Client: An isoleucine on a target loop sits amid side chains from both helices of a 67-residue minibinder. The target is a DUF3016 domain-containing protein from Rhodanobacteraceae.

Target: MKVRTALFTLLATSGLATPPLVLAGAAAPQSVTVTYDHPEHFTETREEKALAPTRASNDYLATLKAYIEKRGAKMLQPGQQLDVVVTDIDRAGSFEPWHGGAMREVRIIKDIYPPRINLHFKLLDADGKVIREGDRKLRDPGFLTSNTAPTSTDSLRYEKQLIDRWLRKGPDQL

Starting binder: QNLEEYEEEFDEVYDEAIELLYRVFENGATEKSFKRYQRLEKKLLRLLIKIYEEREEEEEEEEEEEQ

Structure prediction before any mutation:
């Protein structure tokens, strides 16, 4: 039952009488759970508000949460759980406020603007015991040289590769 | 080992550049703040070159040890 310490959601799922209510769809037990700690204060969120206020907002939070949960689940051993609290996201690229006109709100990709993610994680075994825990600063200052996907149209490709580099270490090396 | 030191320094300088961008937004761009940003940009580029050079040296050492 420790693997099912999230079984409090089981009681909630057994009470689901409203079929179209996918209560965030997150009612299903997950091996990886990602939460954001004060995402309104993230570097990316502040940067968009301050430097590109007329630009359409990108829901990078939802996309990266889903990505970590999906890729993390593939990395885990059976019965393990991974709890991640993301404390900052700075997307690759930056806005440069000294440009005139429309260029002021264009995200500029340069080698000196790498992606960065700060997080805290707990890795739990099948009994619910914490077997690894730590704070991590995910960094890739050579991101343009190491991540060459010229056919990719994914605006979050650099952040996803940053996440992949961390998860590729496996549960023993996180 | 020099690689980790350069990467840490890059991260620290980058934090300084980010804080400068916020101050530029709050107070407006000035010639002084733009020149300071240009100094930080040059430092980041120099550190990035050192990071690439250290990565290349580590790759050459690994290839020699594998032989």
């Amino acid at each position: 039952m420790k693997v099912r310490t999230a079984l409090f959601t089981l009681l909630a799922t057994s009470g689901l009488a409203t079929p179209p209510l996918v209560l965030a769809g997150a009612a299903a037990p997950q091996s990886v759970t990602v939460t954001y700690d004060h995402p309104e204060h993230f570097t990316e969120t502040r940067e968009e508000k301050a430097l590109a206020p007329t630009r359409a907002s990108n829901d990078y939070l939802a996309t990266l949460k889903a990505y970590i949960e999906k890729r993390g689940a593939k990395m885990l051993q059976p019965g393990q759980q991974l709890d991640v609290v993301v404390t900052d996201i700075d997307r690759a690229g930056s806005f440069e406020p000294w440009h005139g006109g429309a260029m002021r709100e264009v995200r500029i990709i340069k080698d000196i603007y790498p992606p960065r993610i700060n997080l805290h994680f707990k890795l739990l075994d099948a009994d619910g015991k914490v077997i690894r825990e730590g704070d991590r600063k995910l960094r890739d200052p050579g991101f343009l040289t190491s991540n060459t996907a010229p056919t990719s149209t994914d605006s979050l490709r650099y952040e996803k590769q940053l996440i992949d580099r961390w998860l590729r270490k496996g549960p023993d090396q996180l | 080992q020099n690689l980790e030191e350069y990467e840490e320094e890059f991260d620290e300088v980058y934090d300084e550049a980010i804080e400068l961008l916020y101050r530029v937004f709050e107070n407006g761009a000035t010639e002084k703040s733009f020149k300071r940003y240009q100094r930080l940009e040059k430092k980041l580029l120099r550190l990035l070159i050192k990071i690439y050079e250290e990565r290349e040296e580590e790759e050459e050492e690994e290839e020699e040890e594998e032989q």

Consultant: That is target I112, surrounded by binder F10 and Y14 from helix 1 and E41, L44 and L45 from helix 2. All structures and outcomes here are computed predictions, untested by experiment. Each trial edits the baseline, the best binder so far.

Client: Binder D11 forms salt bridges with target R116 and R139, while L48 rests against target D111 and P141. Does D11->Y with L48->H do anything to binding?

Consultant: Yes, it weakens predicted binding. Y11 lies against target P114 and both arginines, and H48 hydrogen-bonds to the P141 backbone. These contacts probably cannot repay the lost salt bridges, though either edit could be responsible.

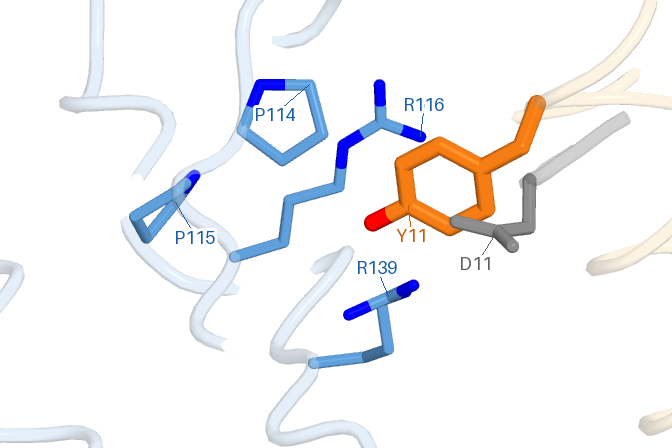
D11->Y beside target P114, R116 and R139, with the old side chain gray, the new orange and target residues blue. In every panel, a dashed line is a polar contact in that particular model; the text counts only contacts that most of the models share.

Client: Binder F10 touches target I112, P114 and P141; F25 meets target A50 and L51; Y37 contacts target W98 and Y113. Does binding survive F10->H, F25->M and Y37->V intact?

Consultant: No, it is predicted to weaken greatly, with no reliable placement. Changing three aromatic contacts together may remove too much packing.

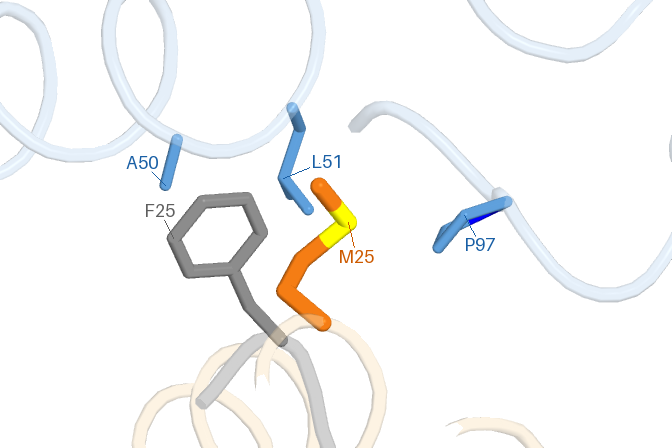
F25->M near target A50, L51 and P97.

Client: Binder Y14 hydrogen-bonds to target D90 and lies along I112 to P114, while R55 grazes target P141. Does binding get worse or better with Y14->R, R55->S and, at the arginine pair, D11->L?

Consultant: Much worse, the prediction suggests, and the pose is uncertain. Removing an acid and adding a positive charge near target R116 plausibly turns attraction into repulsion.

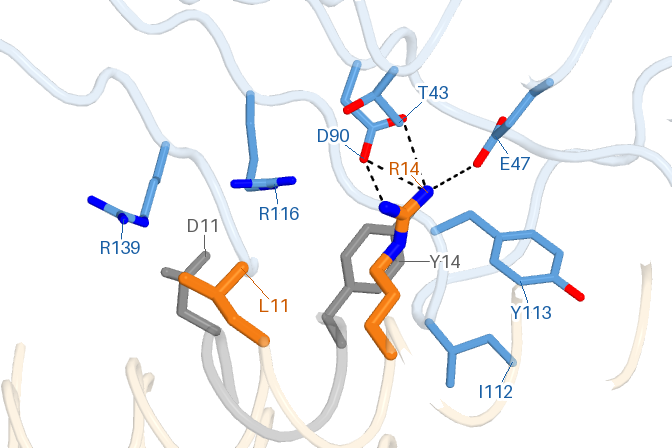
Y14->R and D11->L near target D90, R116 and R139.

Client: Binder D15 also pairs with target R116. Is binding worse or better with D15->Q plus L48->I, beside target P141?

Consultant: Neither; predicted binding is about unchanged, and the baseline stays. Q15 loses the salt bridge, while I48 keeps target D111 and P141 and adds I112. That bridge may be dispensable, or the new packing may compensate.

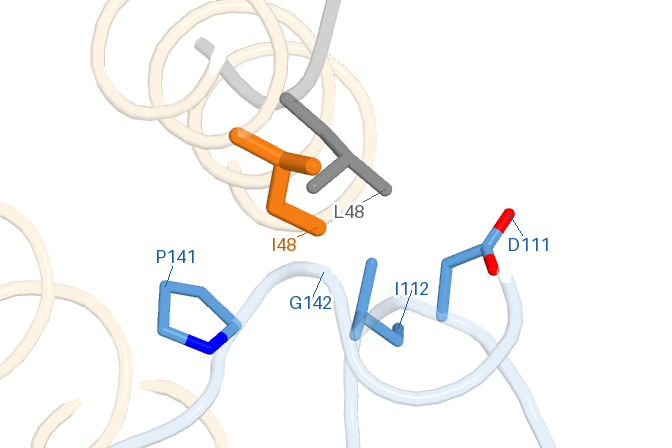
L48->I beside target D111, I112 and P141.

Client: Binder L21 leans on target P97 and W98, and L45 on target I112. Pick the word for binding with L21->F, L45->F and, at the R116 bridge, D15->P: stronger or weaker?

Consultant: Weaker by far in the prediction, with no dependable pose. Proline probably disrupts helix 1, and the larger rings may crowd the target's loops.

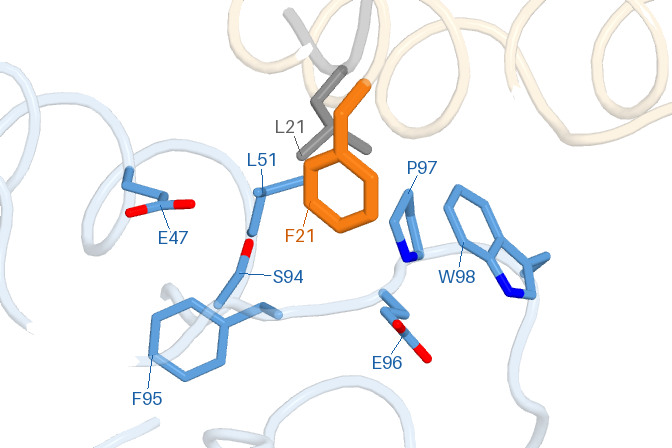
L21->F laid onto the baseline pose, near target F95, P97 and W98.

Client: Binder F10 and L45 touch target I112, and D11 holds the arginines. Is the F10->H, D11->E, L45->V variant predicted to bind more strongly?

Consultant: No, it appears to bind far more weakly, and its contacts are uncertain. E11 keeps the charge, so reduced hydrophobic cover around target I112 is one possible cause.

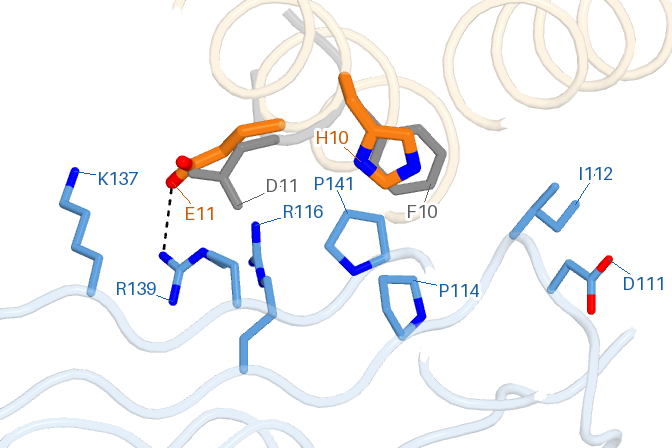
D11->E and F10->H near target I112, P114, R116 and R139.

Client: At the contacts with target R116 and P141, does D15->E with L48->H do anything to binding?

Consultant: Yes, it sharply weakens predicted binding, leaving no trustworthy pose. Histidine may suit the proline surface poorly, but why this fares worse than the earlier L48->H pairing is unexplained.

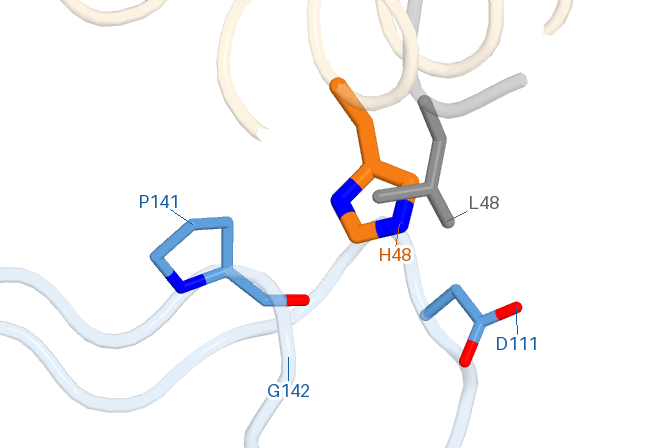
L48->H beside target D111, P141 and G142.

Client: Does binding survive D11->T and L48->F, which replace the acid at the target's arginines and the leucine on its P141?

Consultant: No, modelled binding falls steeply, and no clear arrangement emerges. Threonine cannot form salt bridges, and phenylalanine may be too bulky here.

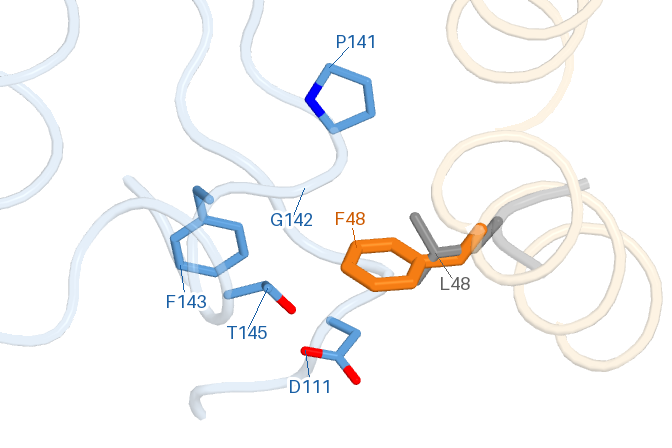
L48->F laid onto the baseline pose, near target D111, P141 and G142.

Client: Binder Y52 touches target G142 and hydrogen-bonds to T145. Does binding get worse or better with Y52->L, plus F10->I and D11->W at the contacts with target P114 and R139?

Consultant: Far worse, going by the prediction, which cannot place the binder reliably. Lost salt bridges and altered aromatic packing could both contribute.

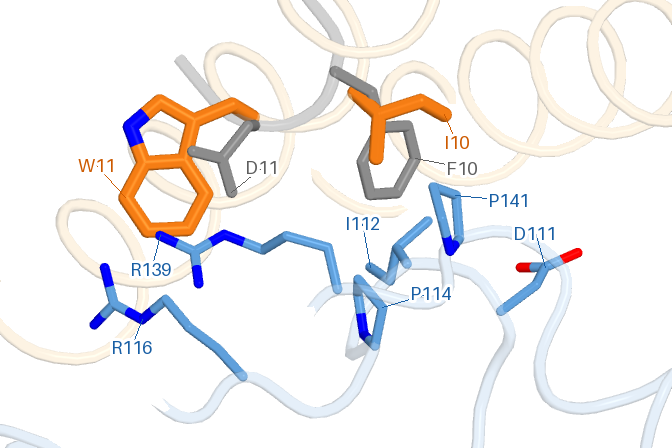
D11->W and F10->I near target P114, R116, R139 and P141.

Client: Binder D15, F25 and L44 meet target R116, L51 and I112, respectively. Is binding worse or better with D15->E, F25->Y and L44->Q?

Consultant: Worse, as modelled. Yet E15 keeps the bridge, Y25 adds target P53, P97 and R104, and Q44 hydrogen-bonds to the I112 backbone. The contacts don't explain the decline; burying a polar glutamine may be costly.

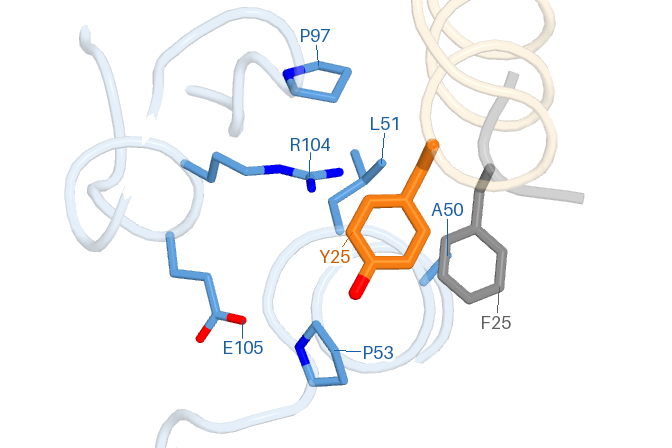
F25->Y near target L51, P53, P97 and R104.

Client: Binder I18 skims target T43, E47 and D90. With I18->V, plus D15->S and F25->D at the contacts with target R116 and L51, is binding stronger or weaker?

Consultant: Much weaker, by prediction. S15 and V18 make no lasting contact, D25 keeps only target L51, and binder Y52 loses target T145. A short acid probably suits the nonpolar patch around target L51 poorly.

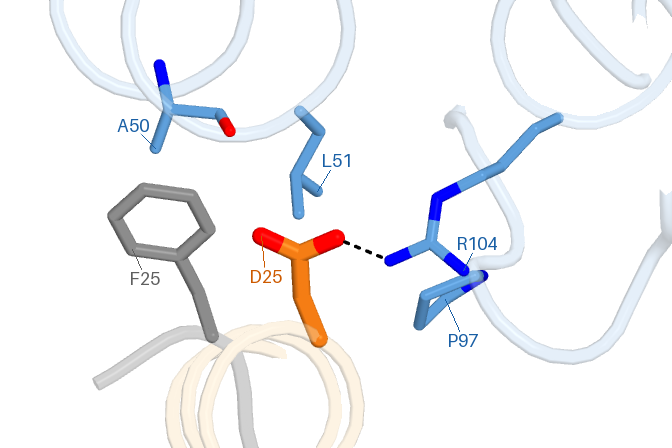
F25->D near target A50, L51, P97 and R104.

Client: D11->H, L44->P and L48->Y change residues touching the target's arginines, I112 and P141. Is this variant predicted to bind more strongly?

Consultant: No, it appears to bind far more weakly, without a settled pose. Proline likely distorts helix 2, although the lost acid and bulky tyrosine are also suspects.

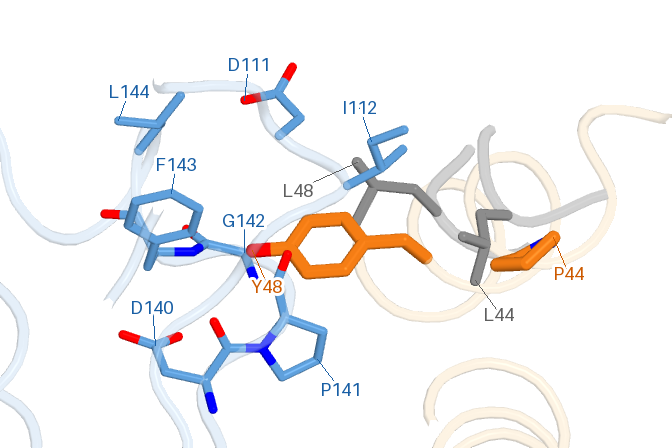
L48->Y and L44->P laid onto the baseline pose, near target D111, I112 and P141.

Client: Binder L44 rests on target I112, and R55 only brushes target D140 to G142. Does L44->F with R55->Y affect binding at all?

Consultant: Yes, it is expected to weaken it. F44 adds target D111 and P114, while Y55 finds no stable partner. Binder F10 loses target I112, and E41 loses its salt bridge to target K110, suggesting that the ring at 44 displaces its neighbours.

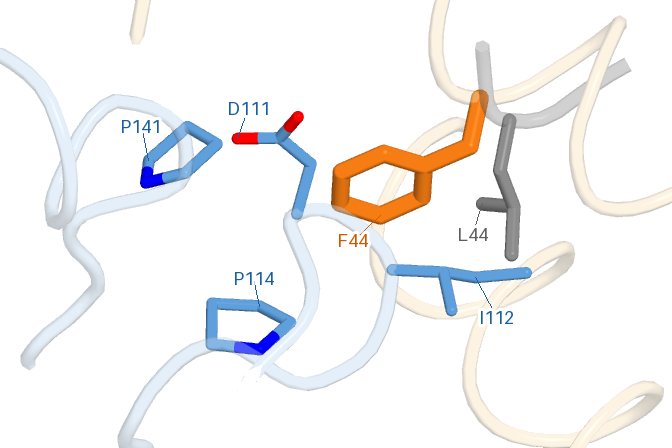
L44->F beside target D111, I112 and P114.

Client: Binder Y22 touches target R46 and E47 and hydrogen-bonds to the T43 backbone; Y37 bonds to target Y113, and L48 covers target P141. Does binding survive Y22->W, Y37->L and L48->R intact?

Consultant: No, predicted binding drops greatly, and the placement is unreliable. Both tyrosine hydroxyls disappear and a charge replaces a nonpolar contact; any of these could matter.

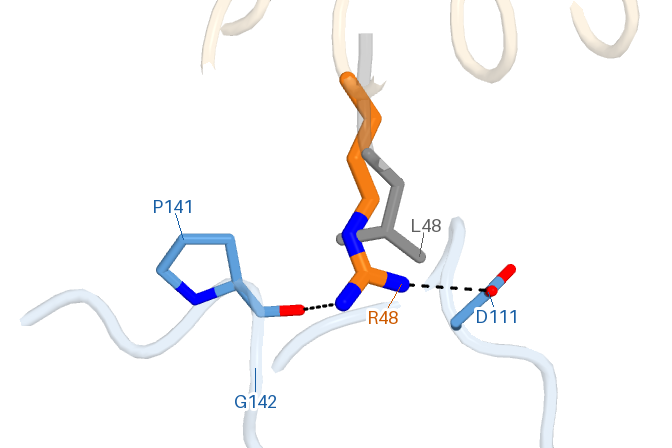
L48->R beside target D111, P141 and G142.

Client: Binder I18 scarcely reaches target T43, E47 and D90, and E26 has no consistent partner. Does binding get worse or better with I18->V and E26->R?

Consultant: Better, the prediction suggests, and this becomes the baseline. V18 only grazes the target, and R26 has no regular contact. Binder E19 gains a salt bridge to target R46, while Y14 loses its hydrogen bond to target D90. Helix 1 may settle differently, but neither edit can be credited alone.

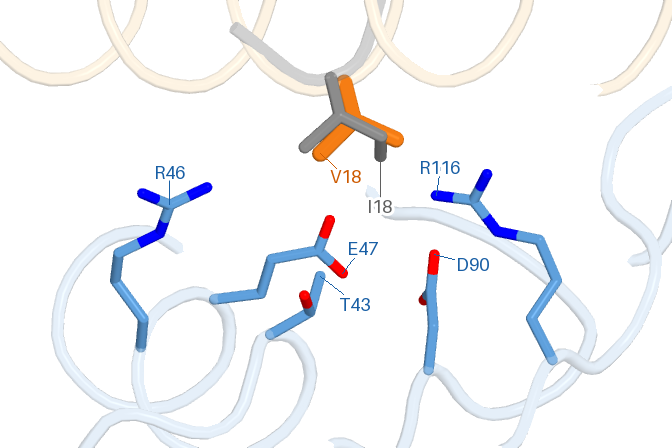
I18->V near target T43, R46, E47 and D90.

Client: Binder A29, in the loop, touches target W98, and Y52 meets target G142 and T145. Is binding worse or better with A29->V and Y52->K?

Consultant: Neither; computed binding is about equal, so these edits are not kept. V29 retains target W98, and K52 just brushes target P141. Binder Y14 regains target D90 and R55 settles against target P141, perhaps offsetting the lost tyrosine.

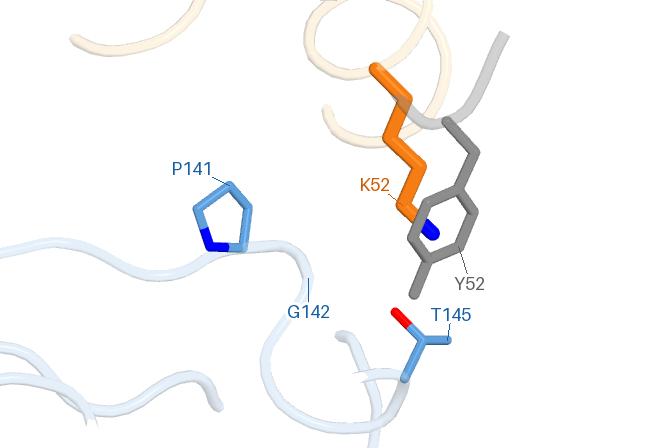
Y52->K near target P141, G142 and T145.

Client: Binder F34, on helix 2, lies against target W98, and D15 pairs with target R116. Which word fits binding with D15->L and F34->H: stronger or weaker?

Consultant: Weaker, by a large predicted margin, with no convincing pose. An earlier variant tolerated losing that bridge, so poorer packing against the tryptophan is plausible, though not isolated.

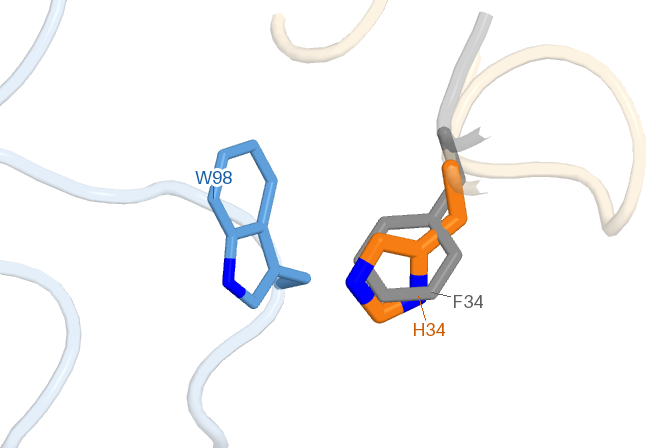
F34->H beside target W98.

Client: In the baseline, binder Y22 touches target R46; V24 meets target P97 and W98; F25 contacts target L51, F95, P97 and R104. Is the Y22->I, V24->I, F25->R variant predicted to bind more strongly?

Consultant: Yes, it appears to, and it becomes the baseline. I22 lies against target R46 and E47, I24 against P97, and R25 across A50, L51, F95 and P97. Arginine's long chain may preserve nonpolar packing while its charge stays near water, though the gain belongs to the edits jointly.

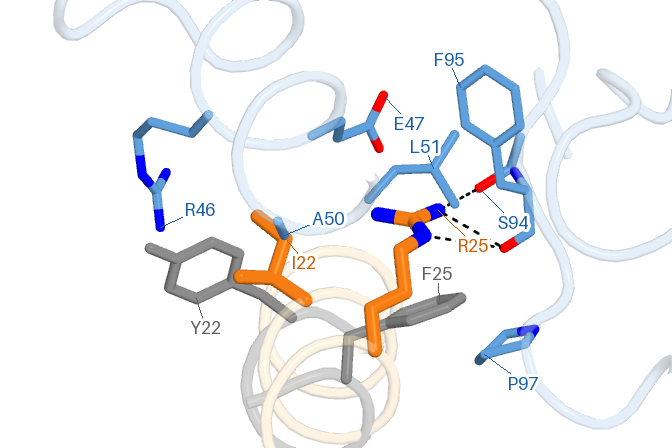
F25->R and Y22->I near target R46, E47, L51, F95 and P97.

Client: Which design is best overall?

Consultant: The one carrying I18->V, Y22->I, V24->I, F25->R and E26->R. It is predicted to bind far better than the start, with a confidently modelled interface.

Final binder: QNLEEYEEEFDEVYDEAVELLIRIRRNGATEKSFKRYQRLEKKLLRLLIKIYEEREEEEEEEEEEEQ

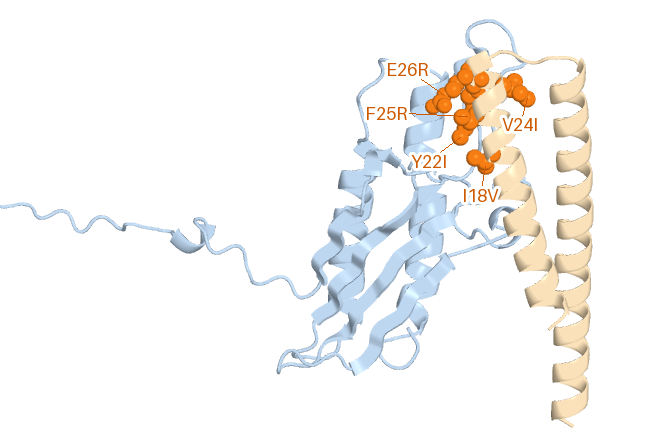
The final complex, with the target pale blue, the binder pale orange and side chains changed from the start as orange spheres.

Client: What does this target want from a binder?

Consultant: The predictions favor hydrophobic cover over target I112, P114 and P141: aromatics at binder 10 and 14, and aliphatic side chains at 44, 45 and 48. They favor keeping binder D11 by target R116 and R139, E41 by target K110, and L21, F34 and Y37 around target W98. Late in helix 1, they favor branched nonpolar residues at 18, 22 and 24 with arginines at 25 and 26. Binder 15 and 52 tolerate some change.

They disfavor helix prolines, bulky or polar replacements at 44 and 48, and a short acid at 25. Every trial combines edits, so each positional preference remains an inference.